Side-chain variants of a nanobody against isopentenyl phosphate kinase

The target was isopentenyl phosphate kinase (IPK) from Arabidopsis thaliana: MELNISESRSRSIRCIVKLGGAAITCKNELEKIHDENLEVVACQLRQAMLEGSAPSKVIGMDWSKRPGSSEISCDVDDIGDQKSSEFSKFVVVHGAGSFGHFQASRSGVHKGGLEKPIVKAGFVATRISVTNLNLEIVRALAREGIPTIGMSPFSCGWSTSKRDVASADLATVAKTIDSGFVPVLHGDAVLDNILGCTILSGDVIIRHLADHLKPEYVVFLTDVLGVYDRPPSPSEPDAVLLKEIAVGEDGSWKVVNPLLEHTDKKVDYSVAAHDTTGGMETKISEAAMIAKLGVDVYIVKAATTHSQRALNGDLRDSVPEDWLGTIIRFSK

The starting binder was this nanobody, numbered sequentially along its chain: QVQLVESGGGLVQPGGSLRLSCAASGSEFEWQDTSALAWFRQAPGQGLEAVALISGSGGSTDYADSVKGRFTISRDNSKNTLYLQMNSLRAEDTAVYYCAAEFYDSWTYDYWGQGTLVTVSS

Predicted complex (target, then binder):
């Protein structure tokens, strides 16, 4: 008998994964999914959730007969006697990409003002767009045999007050996980106690989930290898990938790989990072707040060997010499 | 696909003013849907420096200390155009200036212009 859903819930969430909009949607095309990347990401997630077990029979859970490039069978007749695989407990959060940002920008949903007809219409249009994206991501994961459940924040009791999370139905998220499903949340339009409405970003959602569910690690899948000391550009080919960042008890952080002594003996990256990173310092500091909880944060390019390493949790024990990504972790 | 093109660079006297523009063109995707827009510069023999940043919504801006009070970043969403108004120019402002865009959920600036040269000299 499984004694303890409560003990399991408090300590057993393995990973929260952010599917960045830049990684899974086409940047130059309105409401267009990057199908090839999404398919690879779905496969990598399944492998990480099974902890590298070699699957002899993988049966997809999307019986829609919709064409796909995966060779995995989605035949309901094949599922009947399939033994349940034990999946590590993952939560997926995805960005909205152009699906959400386009509609919200045009209407001003992020600014509030639901009494204005354009804002109310924009709220509806935004939710149609982001839930379409959510459905397609859920289908892609389900086609790979992952028992995914779309959990749109608006419909699942998430709301804000002056853009900060005011309520969230975390009990339903936890119960979904404990039932053997993988929740898939996303950036969404939500009601706001002060503004009327706003956009709740995937990054805010993942920080809130990390704080309350305490996963073993968090992975941000994006379209670049990781965080650089300065943006890579045509004129700056010498940008340096920050491979490991240590976070102190006070929330301050410093780069420990590469070592400052290798470049110029400078020790205060936080000051220099503001002037050279173009605001990336703020993003690092937000990830550092997760790391301060004792939760490793990995930032890595989607659909690569490095994203598989991050998703597997291999980086908790040791960092390979050929690692290409960014690790942000508590130093104690 | 999105293409960025800077214009408005040139030679100007110390104390003068210049206005840089960055136009975006390409697909149906509108410029206002980026998470951040920025101007960077690179002086001869120096590294790339962030100069000014504006959020995709246009609601917040940030400036390097070296230009604060003298430079103003702005955007015109109807024209998909980013601007940098540079006042009280100094010799140390001489650089190639680049516009850049960060797409949503990115950990870097995804799109870059080719650069426009600004020379501040008497």
């Amino acid at each position: 008998m499984e004694l303890n859903i409560s003990e399991s819930r408090s300590r057993s969430i393995r990973c929260i994964v952010k599917l960045g909009g830049a990684a899974i949607t086409c940047k130059n095309e309105l409401e267009k999914i990057h199908d090839e990347n999404l398919e690879v990401v779905a496969c990598q997630l399944r492998q990480a959730m099974l902890e590298g077990s070699a699957p002899s029979k993988v049966i997809g859970m999307d019986w829609s007969k919709r064409p796909g490039s995966s060779e995995i069978s989605c035949d309901v007749d094949d599922i009947g006697d399939q033994k349940s695989s034990e999946f590590s407990k993952f939560v997926v959060v995805h960005g909205a990409g152009s699906f959400g940002h386009f509609q919200a920008s045009r209407s001003g949903v992020h600014k509030g003002g639901l009494e204005k007809p354009i804002v109310k219409a924009g709220f509806v249009a935004t939710r149609i767009s982001v839930t379409n994206l959510n459905l397609e991501i859920v289908r892609a994961l389900a086609r790979e045999g992952i028992p995914t459940i779309g959990m749109s924040p608006f419909s699942c009791g998430w709301s804000t007050s002056k853009r900060d999370v005011a309520s969230a139905d975390l009990a339903t998220v936890a119960k979904t996980i404990d039932s053997g499903f993988v929740p898939v949340l996303h950036g969404d339009a939500v009601l706001d106690n002060i503004l009327g409405c706003t956009i709740l970003s995937g990054d805010v959602i993942i920080r809130h989930l990390a704080d309350h569910l305490k996963p073993e690690y968090v992975v941000f899948l994006t379209d670049v290898l990781g965080v650089y000391d300065r943006p890579p550009s045509p004129s700056e080919p010498d940008a340096v990938l920050l491979k490991e960042i240590a976070v102190g008890e006070d929330g301050s952080w410093k780069v420990v790989n590469p070592l400052l002594e290798h470049t110029d003996k400078k020790v205060d990256y936080s000051v220099a990072a503001h002037d050279t990173t173009g605001g990336m310092e703020t993003k690092i500091s937000e990830a550092a707040m997760i790391a301060k909880l004792g939760v490793d944060v990995y930032i890595v390019k989607a659909a690569t060997t490095h994203s598989q390493r991050a998703l597997n949790g291999d980086l908790r024990d040791s960092v390979p010499e050929d690692w290409l990504g960014t690790i942000i972790r508590f130093s104690k | 696909q999105v293409q960025l093109v800077e214009s408005g660079g040139g030679l100007v006297q110390p104390g003068g003013s210049l206005r840089l523009s960055c136009a975006a063109s390409g697909s149906e995707f509108e410029w206002q849907d980026t998470s951040a827009l920025a101007w960077f510069r690179q002086a001869p023999g120096q590294g790339l420096e962030a100069v000014a940043l504006i959020s995709g919504s246009g609601g917040s801006t940030d400036y390097a200390d070296s230009v604060k009070g003298r430079f103003t970043i702005s955007r015109d969403n109807s024209k998909n155009t980013l601007y940098l108004q540079m006042n009280s120019l100094r010799a140390e402002d001489t650089a190639v200036y680049y516009c850049a865009a960060e797409f949503y959920d990115s950990w870097t600036y995804d799109y870059w212009g080719q650069g426009t040269l600004v020379t501040v000299s008497s």

All structures and changes in binding came from computation, and none was measured.

1. F29Q, in the binder's CDR1 loop, was predicted to be damaging. The edit exchanged an aromatic ring for a polar amide, but neither version could be placed reliably on IPK, so no contact explained the loss. The starting design remained the running best.

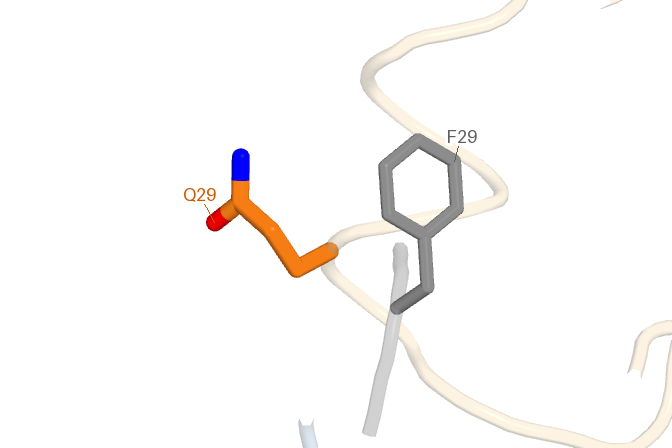
F29Q is shown with the old binder laid onto the new pose, the old side chain gray and the new one orange; target residues, blue in the close-ups, are too distant to appear here. The close-ups each come from a single predicted structure, whose polar contacts are dashed; a bond that most other predictions lack is treated as absent in the text.

2. S27M, also in CDR1, had a damaging predicted effect and was dropped. A flexible, nonpolar methionine replaced the small serine, and the binder's position on the target stayed too uncertain to interpret.

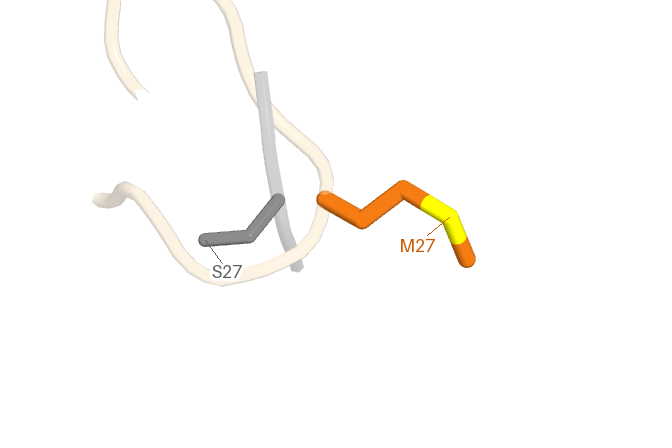
S27M is shown with the old binder laid onto the new pose and no target residue near enough to draw.

3. S27H was predicted to be tolerated, leaving the mutant about level with the running best. The imidazole ring brought no well-defined binding mode, and serine was retained.

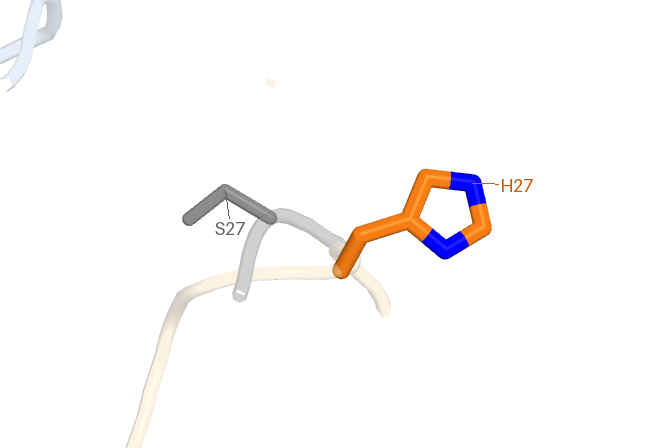
S27H appears with the old binder superimposed on the new pose and no target residue within drawing range.

4. For S27F the prediction was strongly advantageous, and this mutant became the running best. The binder now adopted a credible pose, although its Phe27 made no persistent contact with IPK. Since neither methionine nor histidine had helped, a larger aromatic ring may have shaped CDR1 in a way they could not, but the contacts did not establish this.

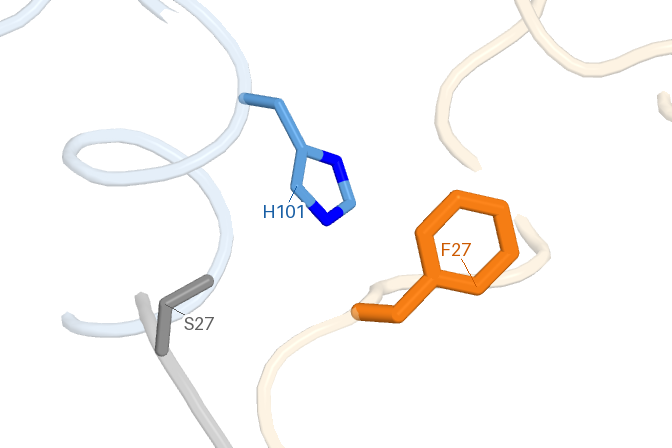
S27F is shown near target His101, with the old binder laid onto the new pose.

5. E30Q/I54W/F103V, which touched all three CDRs, was predicted to be probably damaging and was not kept. Binder Glu30 had formed a salt bridge with target Arg163 and a hydrogen bond to His110, whereas neutral Gln30 made only a backbone hydrogen bond with that histidine. In CDR3, Phe103 had rested against target Ala22 and Lys27, but the smaller valine merely grazed His101. Binder position 54 had no lasting partner before or after. Lost charge pairing and lost aromatic surface were both plausible costs, although the pose also moved.

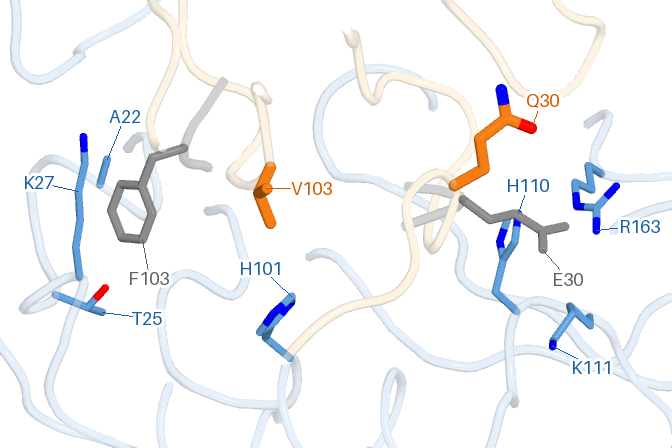
E30Q and F103V are shown with target Ala22, Thr25, Lys27, His101, His110, Lys111 and Arg163.

6. The CDR1 mutant G26S/E30A/W31S was predicted to be severely damaging, and the running best stood. Binder Trp31 had lain against target Ala96, Gly100, His101, Ala104 and Ile199, a patch suited to a broad ring; in the altered pose, Ser31 met target Phe102 instead. Ala30 could not keep the salt bridge to target Arg163, and Ser26 lost the glycine's faint contact with His101. Stripping large side chains from the loop probably loosened its hold, though no edit could be blamed individually.

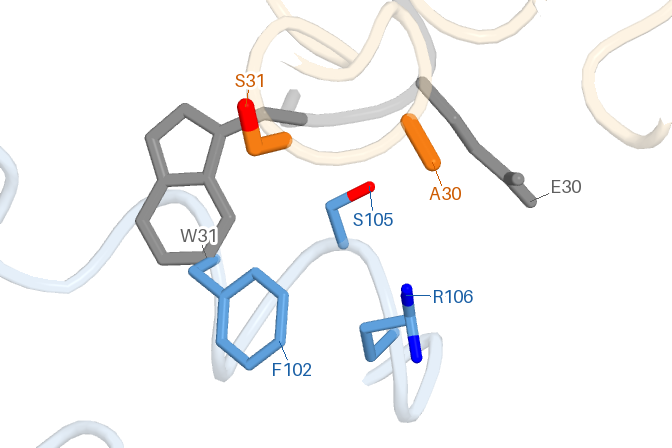
W31S and E30A are shown with target Phe102, Ser105 and Arg106, the old binder laid onto the new pose.

7. E28Q/Y104H was severely damaging in the prediction and was set aside. In CDR3, Tyr104 had made main-chain hydrogen bonds with target Gly21 and Ala22 while fitting against Gly21, Gly97 and Ser98, small residues that let a ring approach closely. In CDR1, Glu28 had leaned on target Ser105 and His110. The mutant had no dependable pose. Histidine may have filled the tyrosine's site poorly, but that edit was not tested alone.

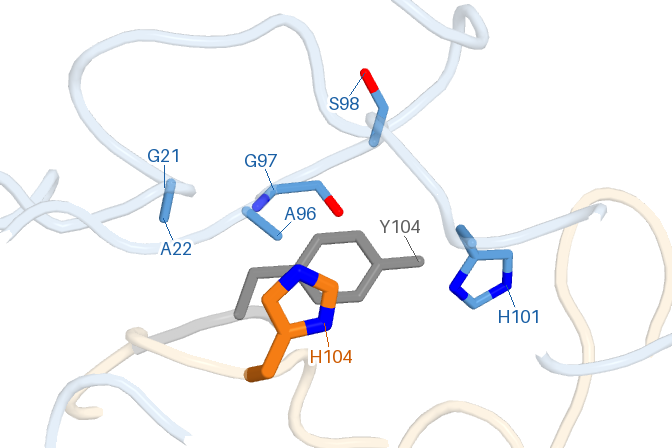
Y104H is shown with target Gly21, Ala22, Ala96, Gly97, Ser98 and His101.

8. E30D/W31Y/L53T was predicted to be advantageous, and all three edits entered the running best. The shorter Asp30 kept a hydrogen bond to target His110 and moved its salt bridge from Arg163 to Lys111. Tyr31 covered much of the tryptophan's patch and also reached target His110, and both new CDR1 residues made backbone hydrogen bonds with target Arg163. In CDR2, Thr53 only brushed the surface around target Gly279 and Glu281 where leucine had sat. Preserving an acid and a ring while changing their shapes seemed to improve the fit, even though binder Asp105 lost a salt bridge to target Lys283. The edits' separate shares were unknown.

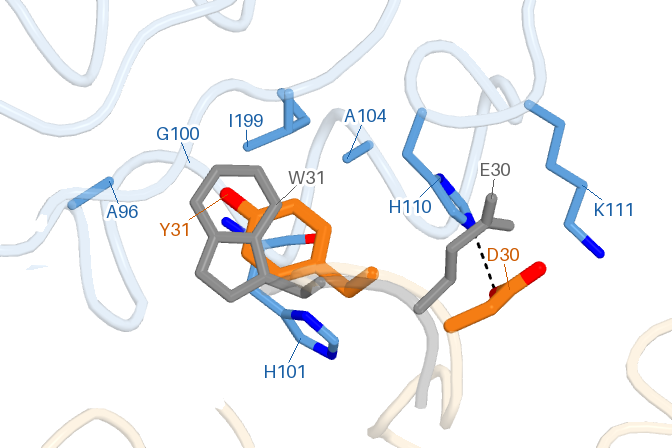
W31Y and E30D are shown with target Ala96, Gly100, His101, Ala104, His110, Lys111 and Ile199.

9. With E28Y/D62T, predicted binding hardly changed, so the pair was tolerated but not adopted. Binder Tyr28 preserved the glutamate's contacts with target Ser105 and His110, reached Lys111 and hydrogen-bonded to the Ser105 backbone. In CDR2, Thr62 stayed against target Glu281 without the aspartate's repelling negative charge. The contacts did not explain why these apparent gains brought no net benefit.

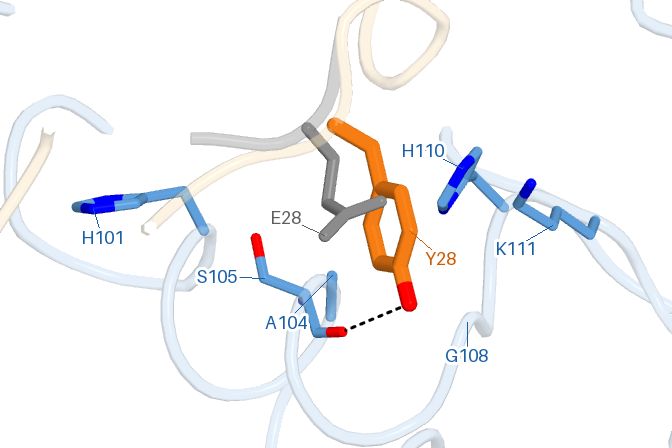
E28Y is shown among target His101, Ala104, Ser105, Gly108, His110 and Lys111.

10. The prediction for E28Q/D30T was damaging, and both CDR1 acids stayed in the running best. Thr30 still hydrogen-bonded to target His110 but lacked the salt bridge to Lys111 and the backbone bond to Arg163. Gln28 remained against target Ser105, leaving His110 and gaining a backbone bond with His101. Neighboring binder Tyr31 also lost its hold on target Arg163 and Ile199. Because Glu28 had been replaceable in the preceding mutant, loss of the charge at position 30 was the likelier cause, though it was not isolated.

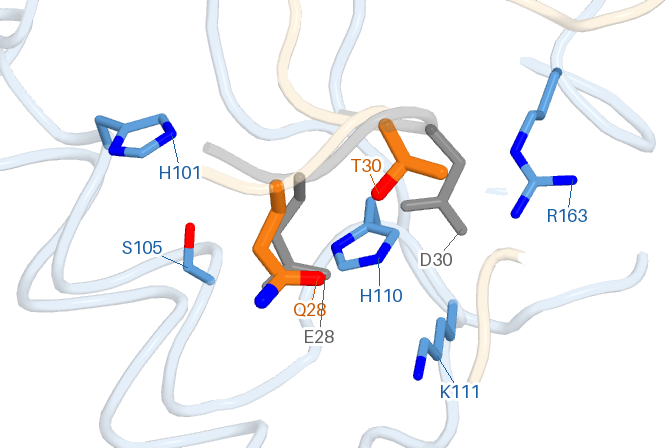
E28Q and D30T are shown with target His101, Ser105, His110, Lys111 and Arg163.

11. F27Y/D62W had an advantageous predicted effect and was carried forward. Binder Phe27, which by this stage touched target His101, gave way to a tyrosine with no stable target partner. In CDR2, Trp62 lay against target Glu281, where Asp62 had put one negative charge beside another. Removing that charge had brought no net gain in mutant 9, so the broad indole surface may have mattered, but the benefit could also have come from Tyr27.

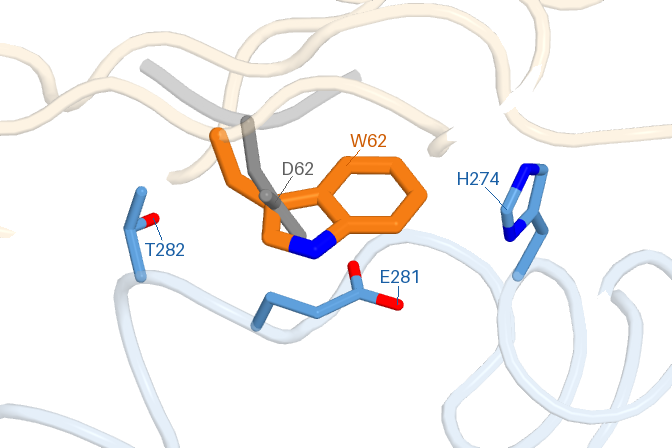
D62W is shown with target His274, Glu281 and Thr282.

12. T53Q, in CDR2, was predicted to be damaging, and threonine was kept. Thr53 had simply rested on target Gly279, whereas the longer glutamine spread over Gly279, Met280 and Glu281 and hydrogen-bonded to that stretch and to Thr282. Meanwhile, binder Asp30 switched its salt bridge from target Lys111 to Arg163, Tyr31 lost its backbone bond with that arginine, and Thr34 no longer pressed against target Asp203. The richer local contacts may thus have come at the expense of the fit of CDR1.

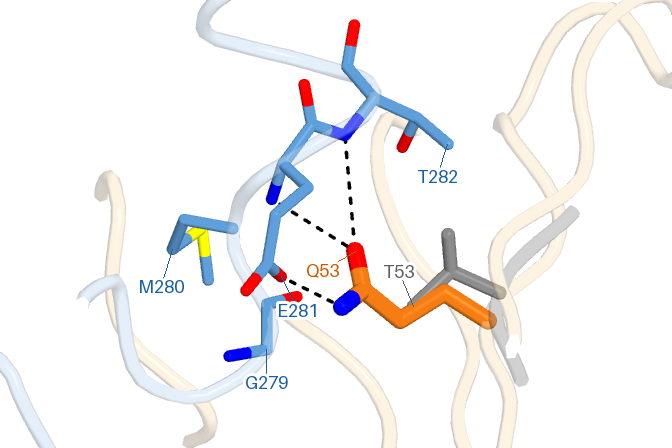
T53Q is shown beside target Gly279, Met280, Glu281 and Thr282.

13. T34W/S55K came out as tolerated, with no clear predicted difference, and the running best was unchanged. In CDR1, Trp34 gave up the threonine's hydrogen bond to target Asp203 but extended to Phe220, Lys283 and Glu286. In CDR2, where Ser55 had been unengaged, lysine met target Thr282 and formed a salt bridge with Glu286. The lost bond and the cost of desolvating charged groups may have offset the added contact.

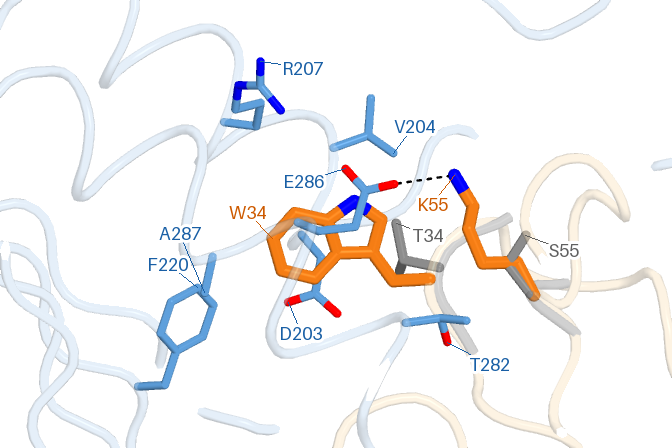
T34W and S55K are shown with target Asp203, Val204, Arg207, Phe220, Thr282, Glu286 and Ala287.

14. D30Y/W62K was predicted to be damaging and was not taken up. Binder Tyr30 lay against target His110 and Arg163 and kept the backbone bond, but lost the hydrogen bond to His110 and the salt bridge to Lys111. Lys62 touched target Glu281 without forming a salt bridge, despite its complementary charge. Loss of the acid, of the indole or of both could have accounted for the result.

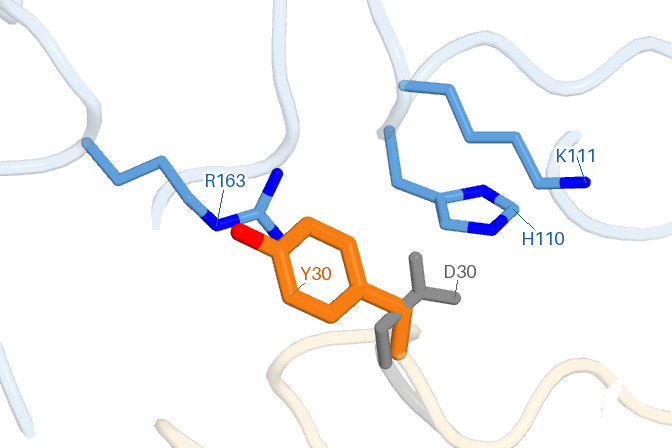
D30Y is shown with target His110, Lys111 and Arg163.

The best design overall was mutant 11, which carried S27Y/E30D/W31Y/L53T/D62W relative to the start and was predicted to bind far better, with a well-defined interface: QVQLVESGGGLVQPGGSLRLSCAASGYEFDYQDTSALAWFRQAPGQGLEAVATISGSGGSTWYADSVKGRFTISRDNSKNTLYLQMNSLRAEDTAVYYCAAEFYDSWTYDYWGQGTLVTVSS

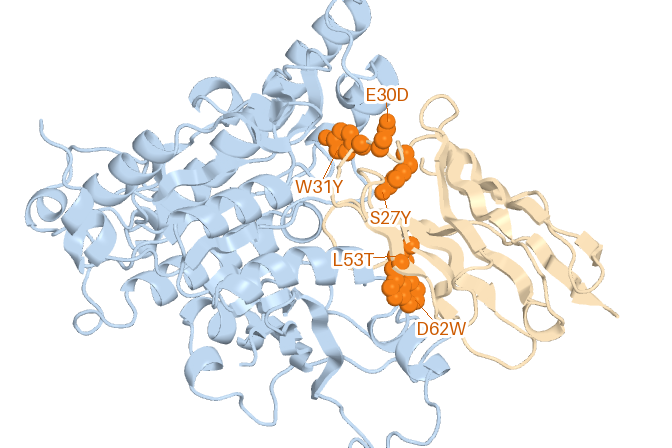
The whole final complex is shown with the target pale blue, the binder pale orange and the side chains that differ from the start as orange spheres.

In CDR1, the predictions favored an acid at position 30, facing target His110, Lys111 and Arg163, and an aromatic ring at 31, against target His101, Ala104 and Ile199. They also favored phenylalanine or tyrosine at binder position 27, apparently for an indirect reason. In CDR2, the best combination had a compact threonine at 53 beside target Gly279 and a tryptophan at 62 against target Glu281.

CDR3 carried much of the remaining modelled interface. Its Phe103 and Tyr104 were best left in place, although each was edited only alongside other residues. Binder Glu102, Asp105 and Asp110 paired with target Lys283, Lys18 and Lys27, respectively, and binder Trp107 occupied a largely nonpolar site including target Phe220, Val227, Ile284 and Ile299; these binder positions were never varied.

The predictions disfavored glutamine at binder position 29 or 53, methionine at 27, and mutants that neutralized position 30 or removed the ring at 31. Extra contacts alone did not assure better predicted binding, particularly when they disturbed those already made by CDR1.